Scientist: The target is an MBL fold metallo-hydrolase from a Chloroflexota bacterium.

Target sequence: MAVIHSDGLEIRKIRIGSFDNCCYVLVCPDTGESVIVDTPAEPEKILAEAEGTKVVGILMTHCHMDHILGHKVVKEATGAPVWVHPSEADILPLAPEHEFQHEGQVTFGSITLRTIHVPGHTTGGTSLLWRDHLFSGDVLFPNGPGRTTSPENFQQLVEMLGQRIFTLPEDVKVHPGHGEDTVMGREKDQFADFSKRSHKPDLCGNVLWRDA

Starting minibinder: SRRMREELEIVEQMKEQAAEMRAAAKTDKQRETTDEMEEKLDELEEMIKNGAEPVEIMKQIIEIVALAYDDGDFEAEALDKLLRIAQKLEALQ

Predicted starting complex, target first:
Amino acid sequence: MAVIHSDGLEIRKIRIGSFDNCCYVLVCPDTGESVIVDTPAEPEKILAEAEGTKVVGILMTHCHMDHILGHKVVKEATGAPVWVHPSEADILPLAPEHEFQHEGQVTFGSITLRTIHVPGHTTGGTSLLWRDHLFSGDVLFPNGPGRTTSPENFQQLVEMLGQRIFTLPEDVKVHPGHGEDTVMGREKDQFADFSKRSHKPDLCGNVLWRDA
Amino acid sequence: SRRMREELEIVEQMKEQAAEMRAAAKTDKQRETTDEMEEKLDELEEMIKNGAEPVEIMKQIIEIVALAYDDGDFEAEALDKLLRIAQKLEALQ
Repeated sequence: MAVIHSDGLEIRKIRIGSFDNCCYVLVCPDTGESVIVDTPAEPEKILAEAEGTKVVGILMTHCHMDHILGHKVVKEATGAPVWVHPSEADILPLAPEHEFQHEGQVTFGSITLRTIHVPGHTTGGTSLLWRDHLFSGDVLFPNGPGRTTSPENFQQLVEMLGQRIFTLPEDVKVHPGHGEDTVMGREKDQFADFSKRSHKPDLCGNVLWRDA
Repeated sequence: SRRMREELEIVEQMKEQAAEMRAAAKTDKQRETTDEMEEKLDELEEMIKNGAEPVEIMKQIIEIVALAYDDGDFEAEALDKLLRIAQKLEALQ
């Protein structure tokens, strides 16, 4: 676990397993209320990092298996309402209480997160924005977008990133669903270079901006 | 169909991994967990053969993998292999 930010919102980043799944406990310093972002395996680690806070929400960026393995345990232990995009709600082991909307909001304590629908990696991928911090789930990583299984999904993801994510300020910090953080400006620069080149119509999979 | 054949091949890989986990089990709980996993994998196979909806297939896959992770006593390498195999099937849904 690492506290990666503490001014105005405490951001606790938890890295789990050999896939380096990242989940987050976001704590409002004014009220002690918190939300949990994604519920991968080893839910006891997630719950330990939320200890001492009042968990008032569980926010699912998407419902790929590796991000939901701990879901039932976390939900039962906290009793907190679950937010997910409606296209993925049926996958969860326990029915969610709330549905994300594109350009929706989630509020806890004095904190407001803006919810941004970014389909392509999954149908309901949702990123969460607080000031200059973006919890991207698996739509954006250092050096590239999330993995896609078809050219159509890749094209959708690239379009949505261009329309909805790469319009954000360059100093926005990106906290993904796996691995290391990145910064919006860095990814925007690489994406601009990617966009200038022609690409094969069947491009998908694990794509790096500079290698494509 | 081609998609169904691909799915069933991956289910067979999951069954092989569950069998390896069963063979390496050191506790009765681990054996019970792997027995339940094998039963649910048989159910998954039948669901695929009968044309079950992708969301129902996904829920079954998640339940199988979560059983292994919730036990907490299996080796990390074994859990990782199971998850990687299951993710191939997830990708087809």

Colleague: Every structure and binding change here comes from computer prediction, not lab measurement.

Scientist: Binder R84 rests against target F19, while binder E90 touches target H64 and M65 and hydrogen-bonds to M65's backbone. Does R84A+E90Q improve binding?

Colleague: No, predicted binding is far worse, so we keep the starting design. A84 hardly reaches F19, and Q90 retains only the packing against M65. Either loss could be responsible.

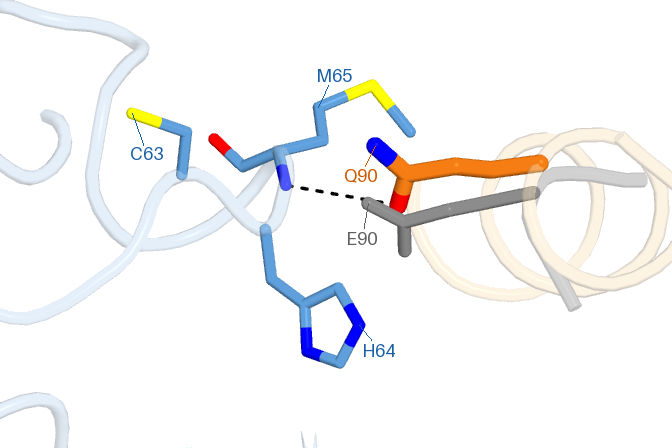
E90Q beside target C63, H64 and M65, with the old side chain gray, the new one orange and target residues blue. Only one of the repeated predictions is pictured each time, with dashes for its possible hydrogen bonds; a bond that most other predictions lack is treated as absent in the text.

Scientist: Binder M58 has no steady contact, and A91 only grazes target T149. Is M58Y+A91D stronger or weaker than the start?

Colleague: Stronger, by prediction, making it the best design so far. Y58 hydrogen-bonds to target C63's backbone and packs against target I91. D91 meets T149 and forms a salt bridge with target R147. Both previously underused positions plausibly contribute.

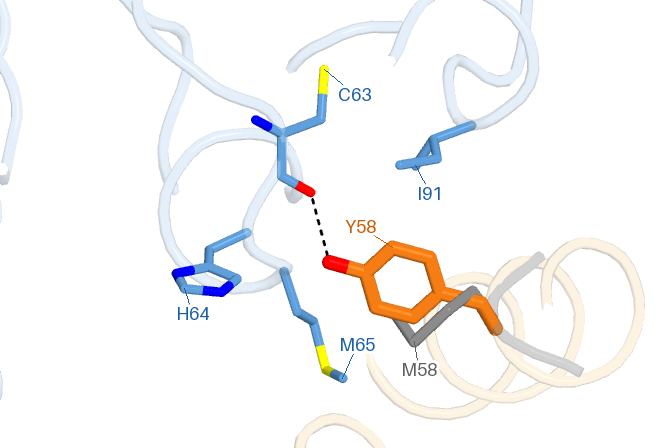
M58Y with target C63, H64, M65 and I91.

Scientist: In helix 3, binder I62 touches target M65 and I68; in helix 4, L83 touches target F19 and M65. What's the likely effect of I62L+L83F?

Colleague: Likely a loss in binding, so neither stays. L62 holds only I68, F83 adds target D66, and binder Q87 and E90 lose their packing. The bulkier ring may nudge helix 4 out of place.

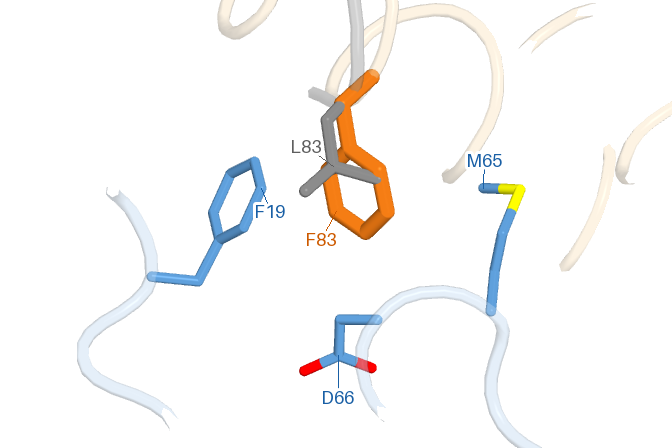
L83F with target F19, M65 and D66.

Scientist: Binder V65 contacts target M65 and L69, D80 hydrogen-bonds to target S18, and A86 touches target M65. Tell me what V65I+D80N+A86P does to affinity.

Colleague: It lowers predicted affinity sharply. N80 keeps the S18 bond and adds target F19, but I65 loses M65, and binder Y58 loses its backbone bond. P86 still touches M65, though proline could distort its helix.

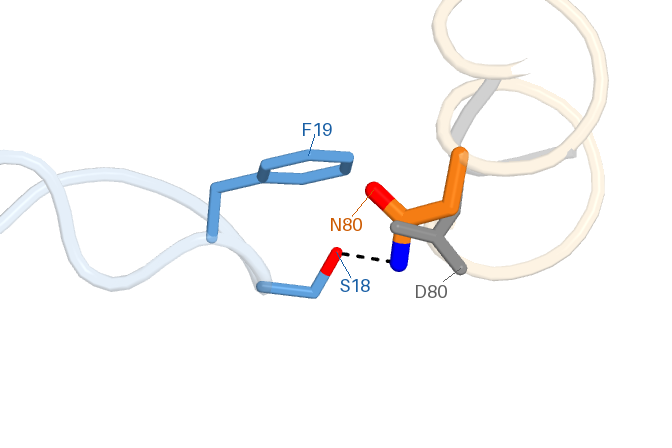
D80N with target S18 and F19.

Scientist: Binder K59 hydrogen-bonds to target D90's backbone, I61 touches target M65, and D91 pairs with target R147. How's binding affected by K59F+I61L+D91Y?

Colleague: Very negatively in the prediction, with no reliable placement of the binder. Phenylalanine cannot make lysine's hydrogen bond, nor tyrosine the salt bridge, which may explain it.

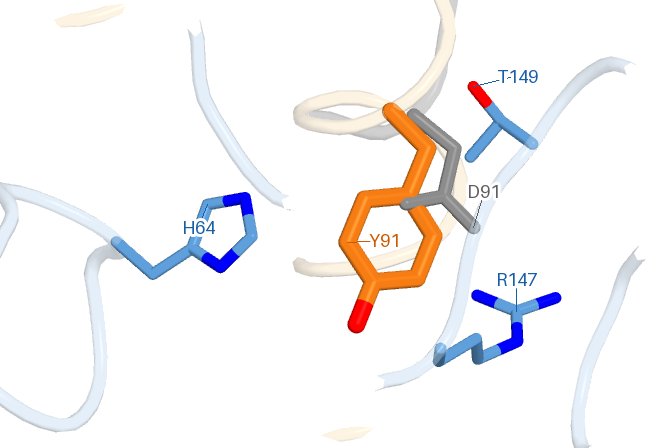
D91Y with target H64, R147 and T149.

Scientist: Binder V55 and K59 both contact target D90, and I62 sits against target M65 and I68. Does V55N+K59A+I62S help?

Colleague: No, modelled binding falls steeply. N55 hydrogen-bonds to target D90 and S87's backbone, and A59 touches target I91. But S62 scarcely reaches its neighbours, and the backbone bonds from binder positions 58 and 59 disappear. The new polar contacts apparently cannot compensate.

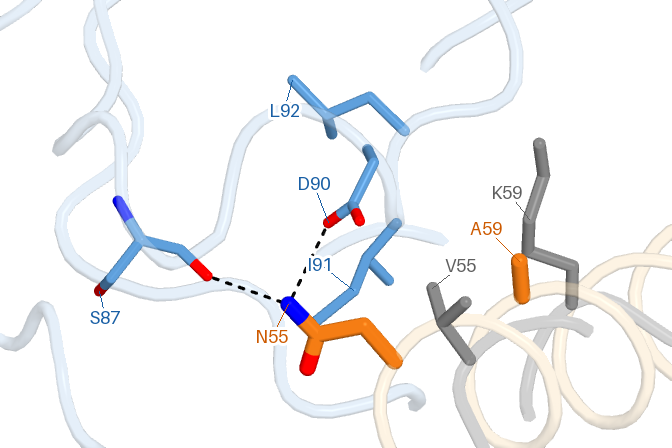
V55N and K59A with target S87, D90, I91 and L92.

Scientist: Binder Y58 and E90 bond to the target backbone at C63 and M65, and D91 pairs with target R147. Is Y58H+E90D+D91E stronger or weaker?

Colleague: Much weaker, as computed. E91 keeps the salt bridge but loses target T149, while H58 and D90 both lose their backbone bonds. Shorter side chains probably lack the reach, even when the charge is conserved.

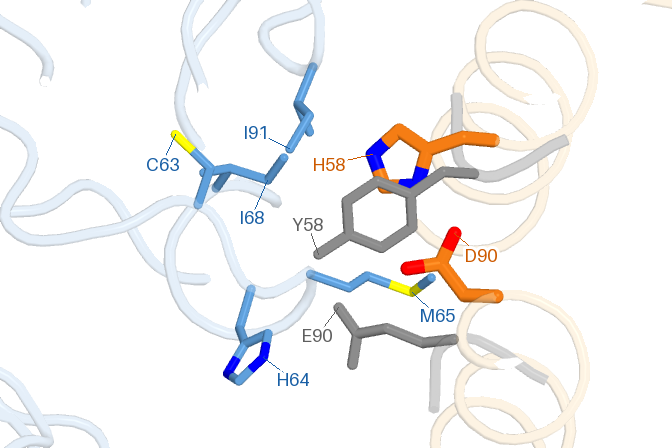
Y58H and E90D with target C63, H64, M65, I68 and I91.

Scientist: Binder K59 and E90 bond to the target backbone at D90 and M65. What's the likely effect of K59D+E90A?

Colleague: Likely a large loss. The binder shifts, D59 just brushes target P93, A90 just brushes M65, and the hydrogen bonds to target C63 and S18 go too. An acid near target D90 may also be repelled.

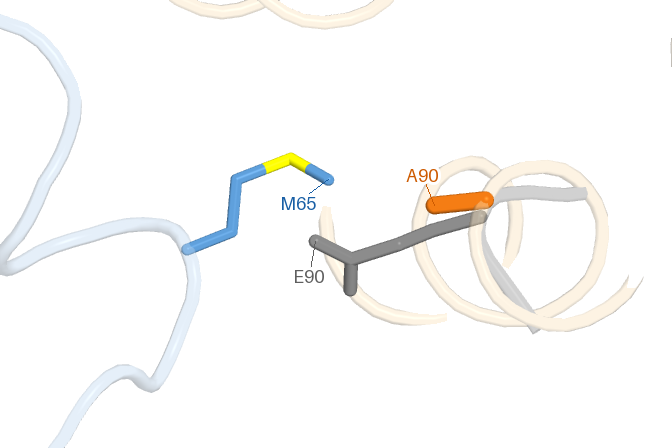
E90A near target M65, with the old binder overlaid on the new pose.

Scientist: Take those same two backbone-bonding residues, plus binder A66, which grazes target L69. Tell me what K59V+A66L+E90I does to affinity.

Colleague: It greatly lowers expected affinity. L66 packs against target I68, L69 and P93, but V59 has no steady partner and I90 touches only M65. Extra hydrophobic contact seemingly cannot replace the two hydrogen bonds.

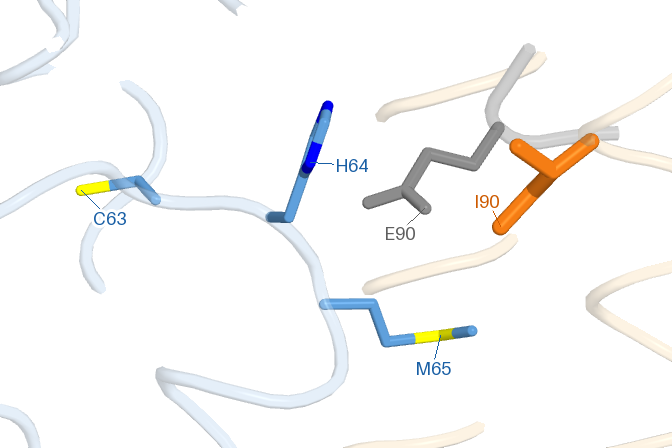
E90I with target C63, H64 and M65.

Scientist: Binder I62 touches target M65 and I68, A66 grazes target L69, and R84 lies against target F19. How's binding affected by I62Y+A66V+R84Q?

Colleague: Positively, the prediction says, and this becomes the best design so far. Y62 keeps both contacts, adds target P93 and hydrogen-bonds to I68's backbone. Binder Y58 also gains packing. V66 and Q84 contact much what their predecessors did, so tyrosine is the likeliest contributor, though it isn't tested alone.

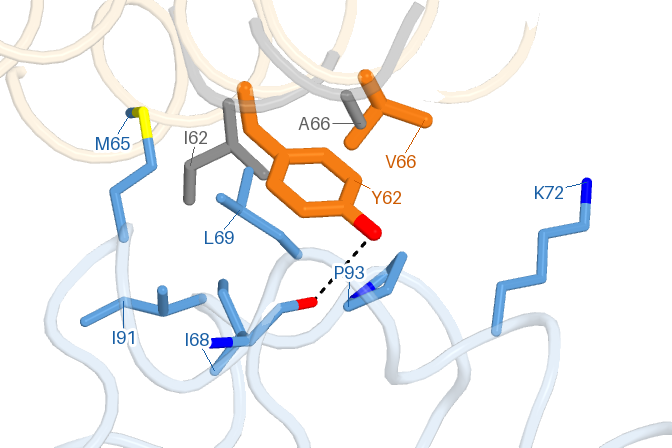
I62Y and A66V with target M65, I68, L69, K72, I91 and P93.

Scientist: Binder V55 touches target D90, and L83 nestles against target F19, M65 and L69. Does V55K+L83Y improve binding?

Colleague: No, it's predicted to be far worse, despite K55 forming a salt bridge with D90 and Y83 hydrogen-bonding to target D66. Y83 loses L69, and binder Q84 loses F19. As with phenylalanine, a ring at 83 may fit poorly.

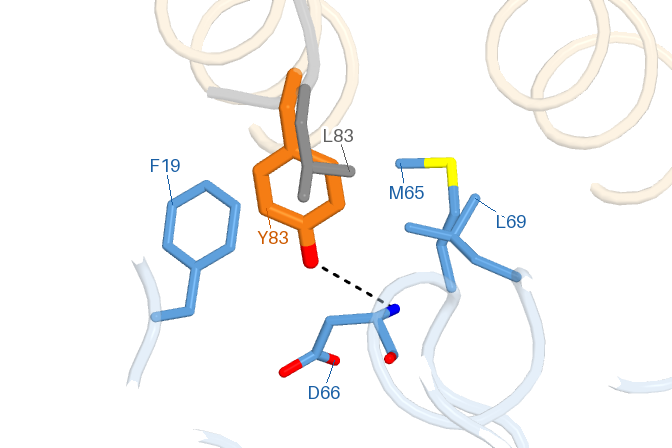
L83Y with target F19, M65, D66 and L69.

Scientist: Binder Y62 bonds to target I68's backbone, Y69 touches target A41 and L69, and D80 bonds to target S18. Is Y62W+Y69W+D80H stronger or weaker?

Colleague: Far weaker by prediction, and no dependable pose emerges. The tryptophans may be too bulky, but the cause can't be separated from the swap at 80.

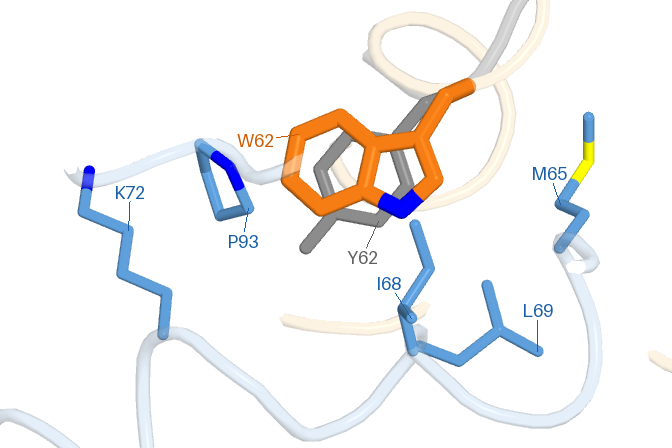
Y62W with target M65, I68, L69, K72 and P93.

Scientist: Binder Y58 now bonds to the backbone of target C63 and M65, K59 to that of target D90, and Y69 touches target A41 and L69. What's the likely effect of Y58A+K59Q+Y69W?

Colleague: Likely a heavy loss, again without a trustworthy pose. Y69W is common to this mutant and the previous one, which makes it a suspect, but the other swaps also alter contacting residues.

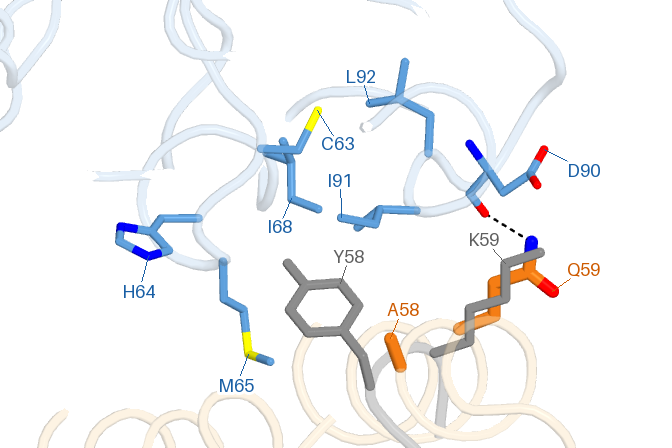
Y58A and K59Q with target C63, H64, M65, I68, D90, I91 and L92.

Scientist: Binder K59 bonds to target D90, I61 packs against target M65, and A86 grazes it. Tell me what K59E+I61P+A86R does to affinity.

Colleague: It lowers computed affinity drastically. The binder sits differently, and none of the new residues makes steady contact. Proline may disrupt helix 3, and the charge reversal could add to the damage.

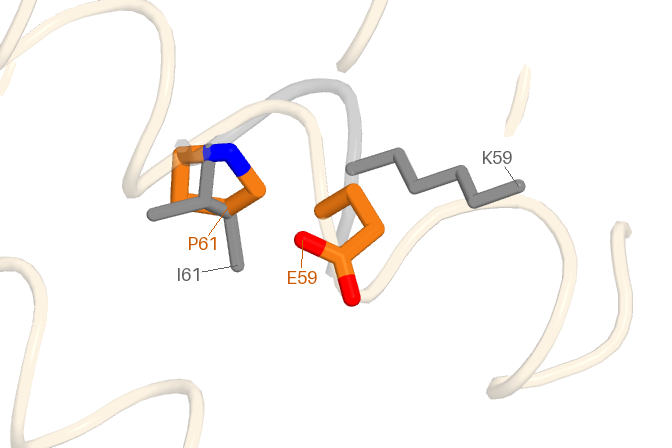
K59E and I61P, with the old binder overlaid on the new pose and no target residue close enough to draw.

Scientist: Binder Y58 has its two backbone bonds and packs against target M65, I68 and I91. A76 has no steady contact, and Q84 touches target F19. How's binding affected by Y58I+A76D+Q84M?

Colleague: Positively, as modelled, so all three stay. I58 only skims M65 and I91, D76 makes no steady contact, and M84 still touches F19. Methionine may suit that aromatic ring better, but the contacts don't explain the gain.

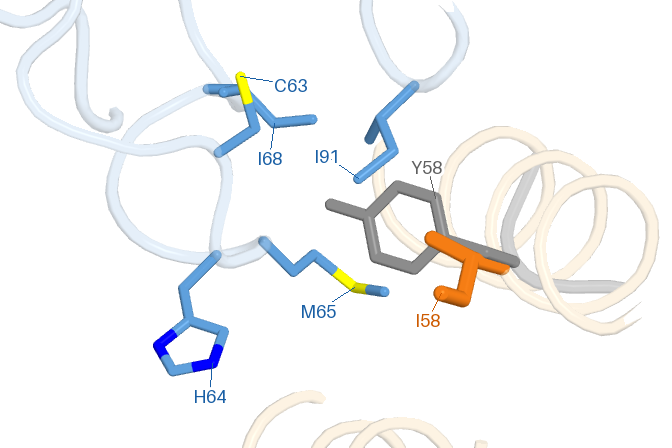
Y58I with target C63, H64, M65, I68 and I91.

Scientist: Which design is best overall?

Colleague: That one, with a confidently modelled interface and far better predicted binding than the start. It carries M58I+I62Y+A66V+A76D+R84M+A91D.

Final sequence: SRRMREELEIVEQMKEQAAEMRAAAKTDKQRETTDEMEEKLDELEEMIKNGAEPVEIIKQIYEIVVLAYDDGDFEDEALDKLLMIAQKLEDLQ

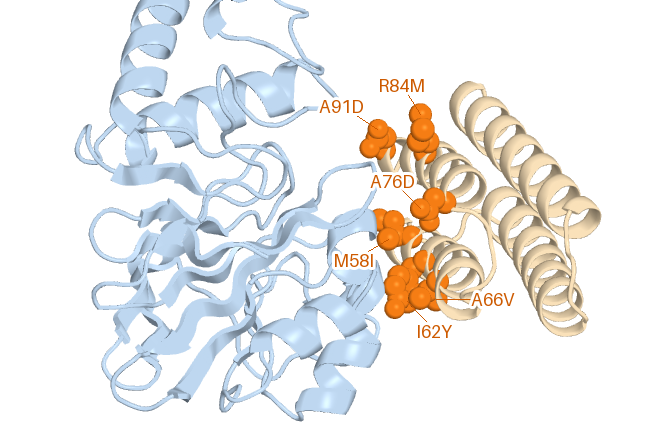
The final complex, with the target pale blue, the binder pale orange and side chains changed from the start as orange spheres.

Scientist: So what does this target want?

Colleague: The predictions favor a hydrophobic centre, with binder I61, V65 and L83 around target M65, and Y69 against target A41 and L69. They favor binder Y62 against target I68 and P93, V55 against target I91, and a long side chain such as methionine at 84 against target F19. Tyrosine at binder position 58 is dispensable.

Around that centre they favor polar anchors: binder K59 and E90 bonding to the target backbone, D80 to target S18, and D91 pairing with target R147. Every mutant replacing K59 or E90 fares far worse. The predictions also discourage helix prolines, rings at 83 and tryptophan at 62 or 69, although every swap comes in combination, so individual blame remains an inference.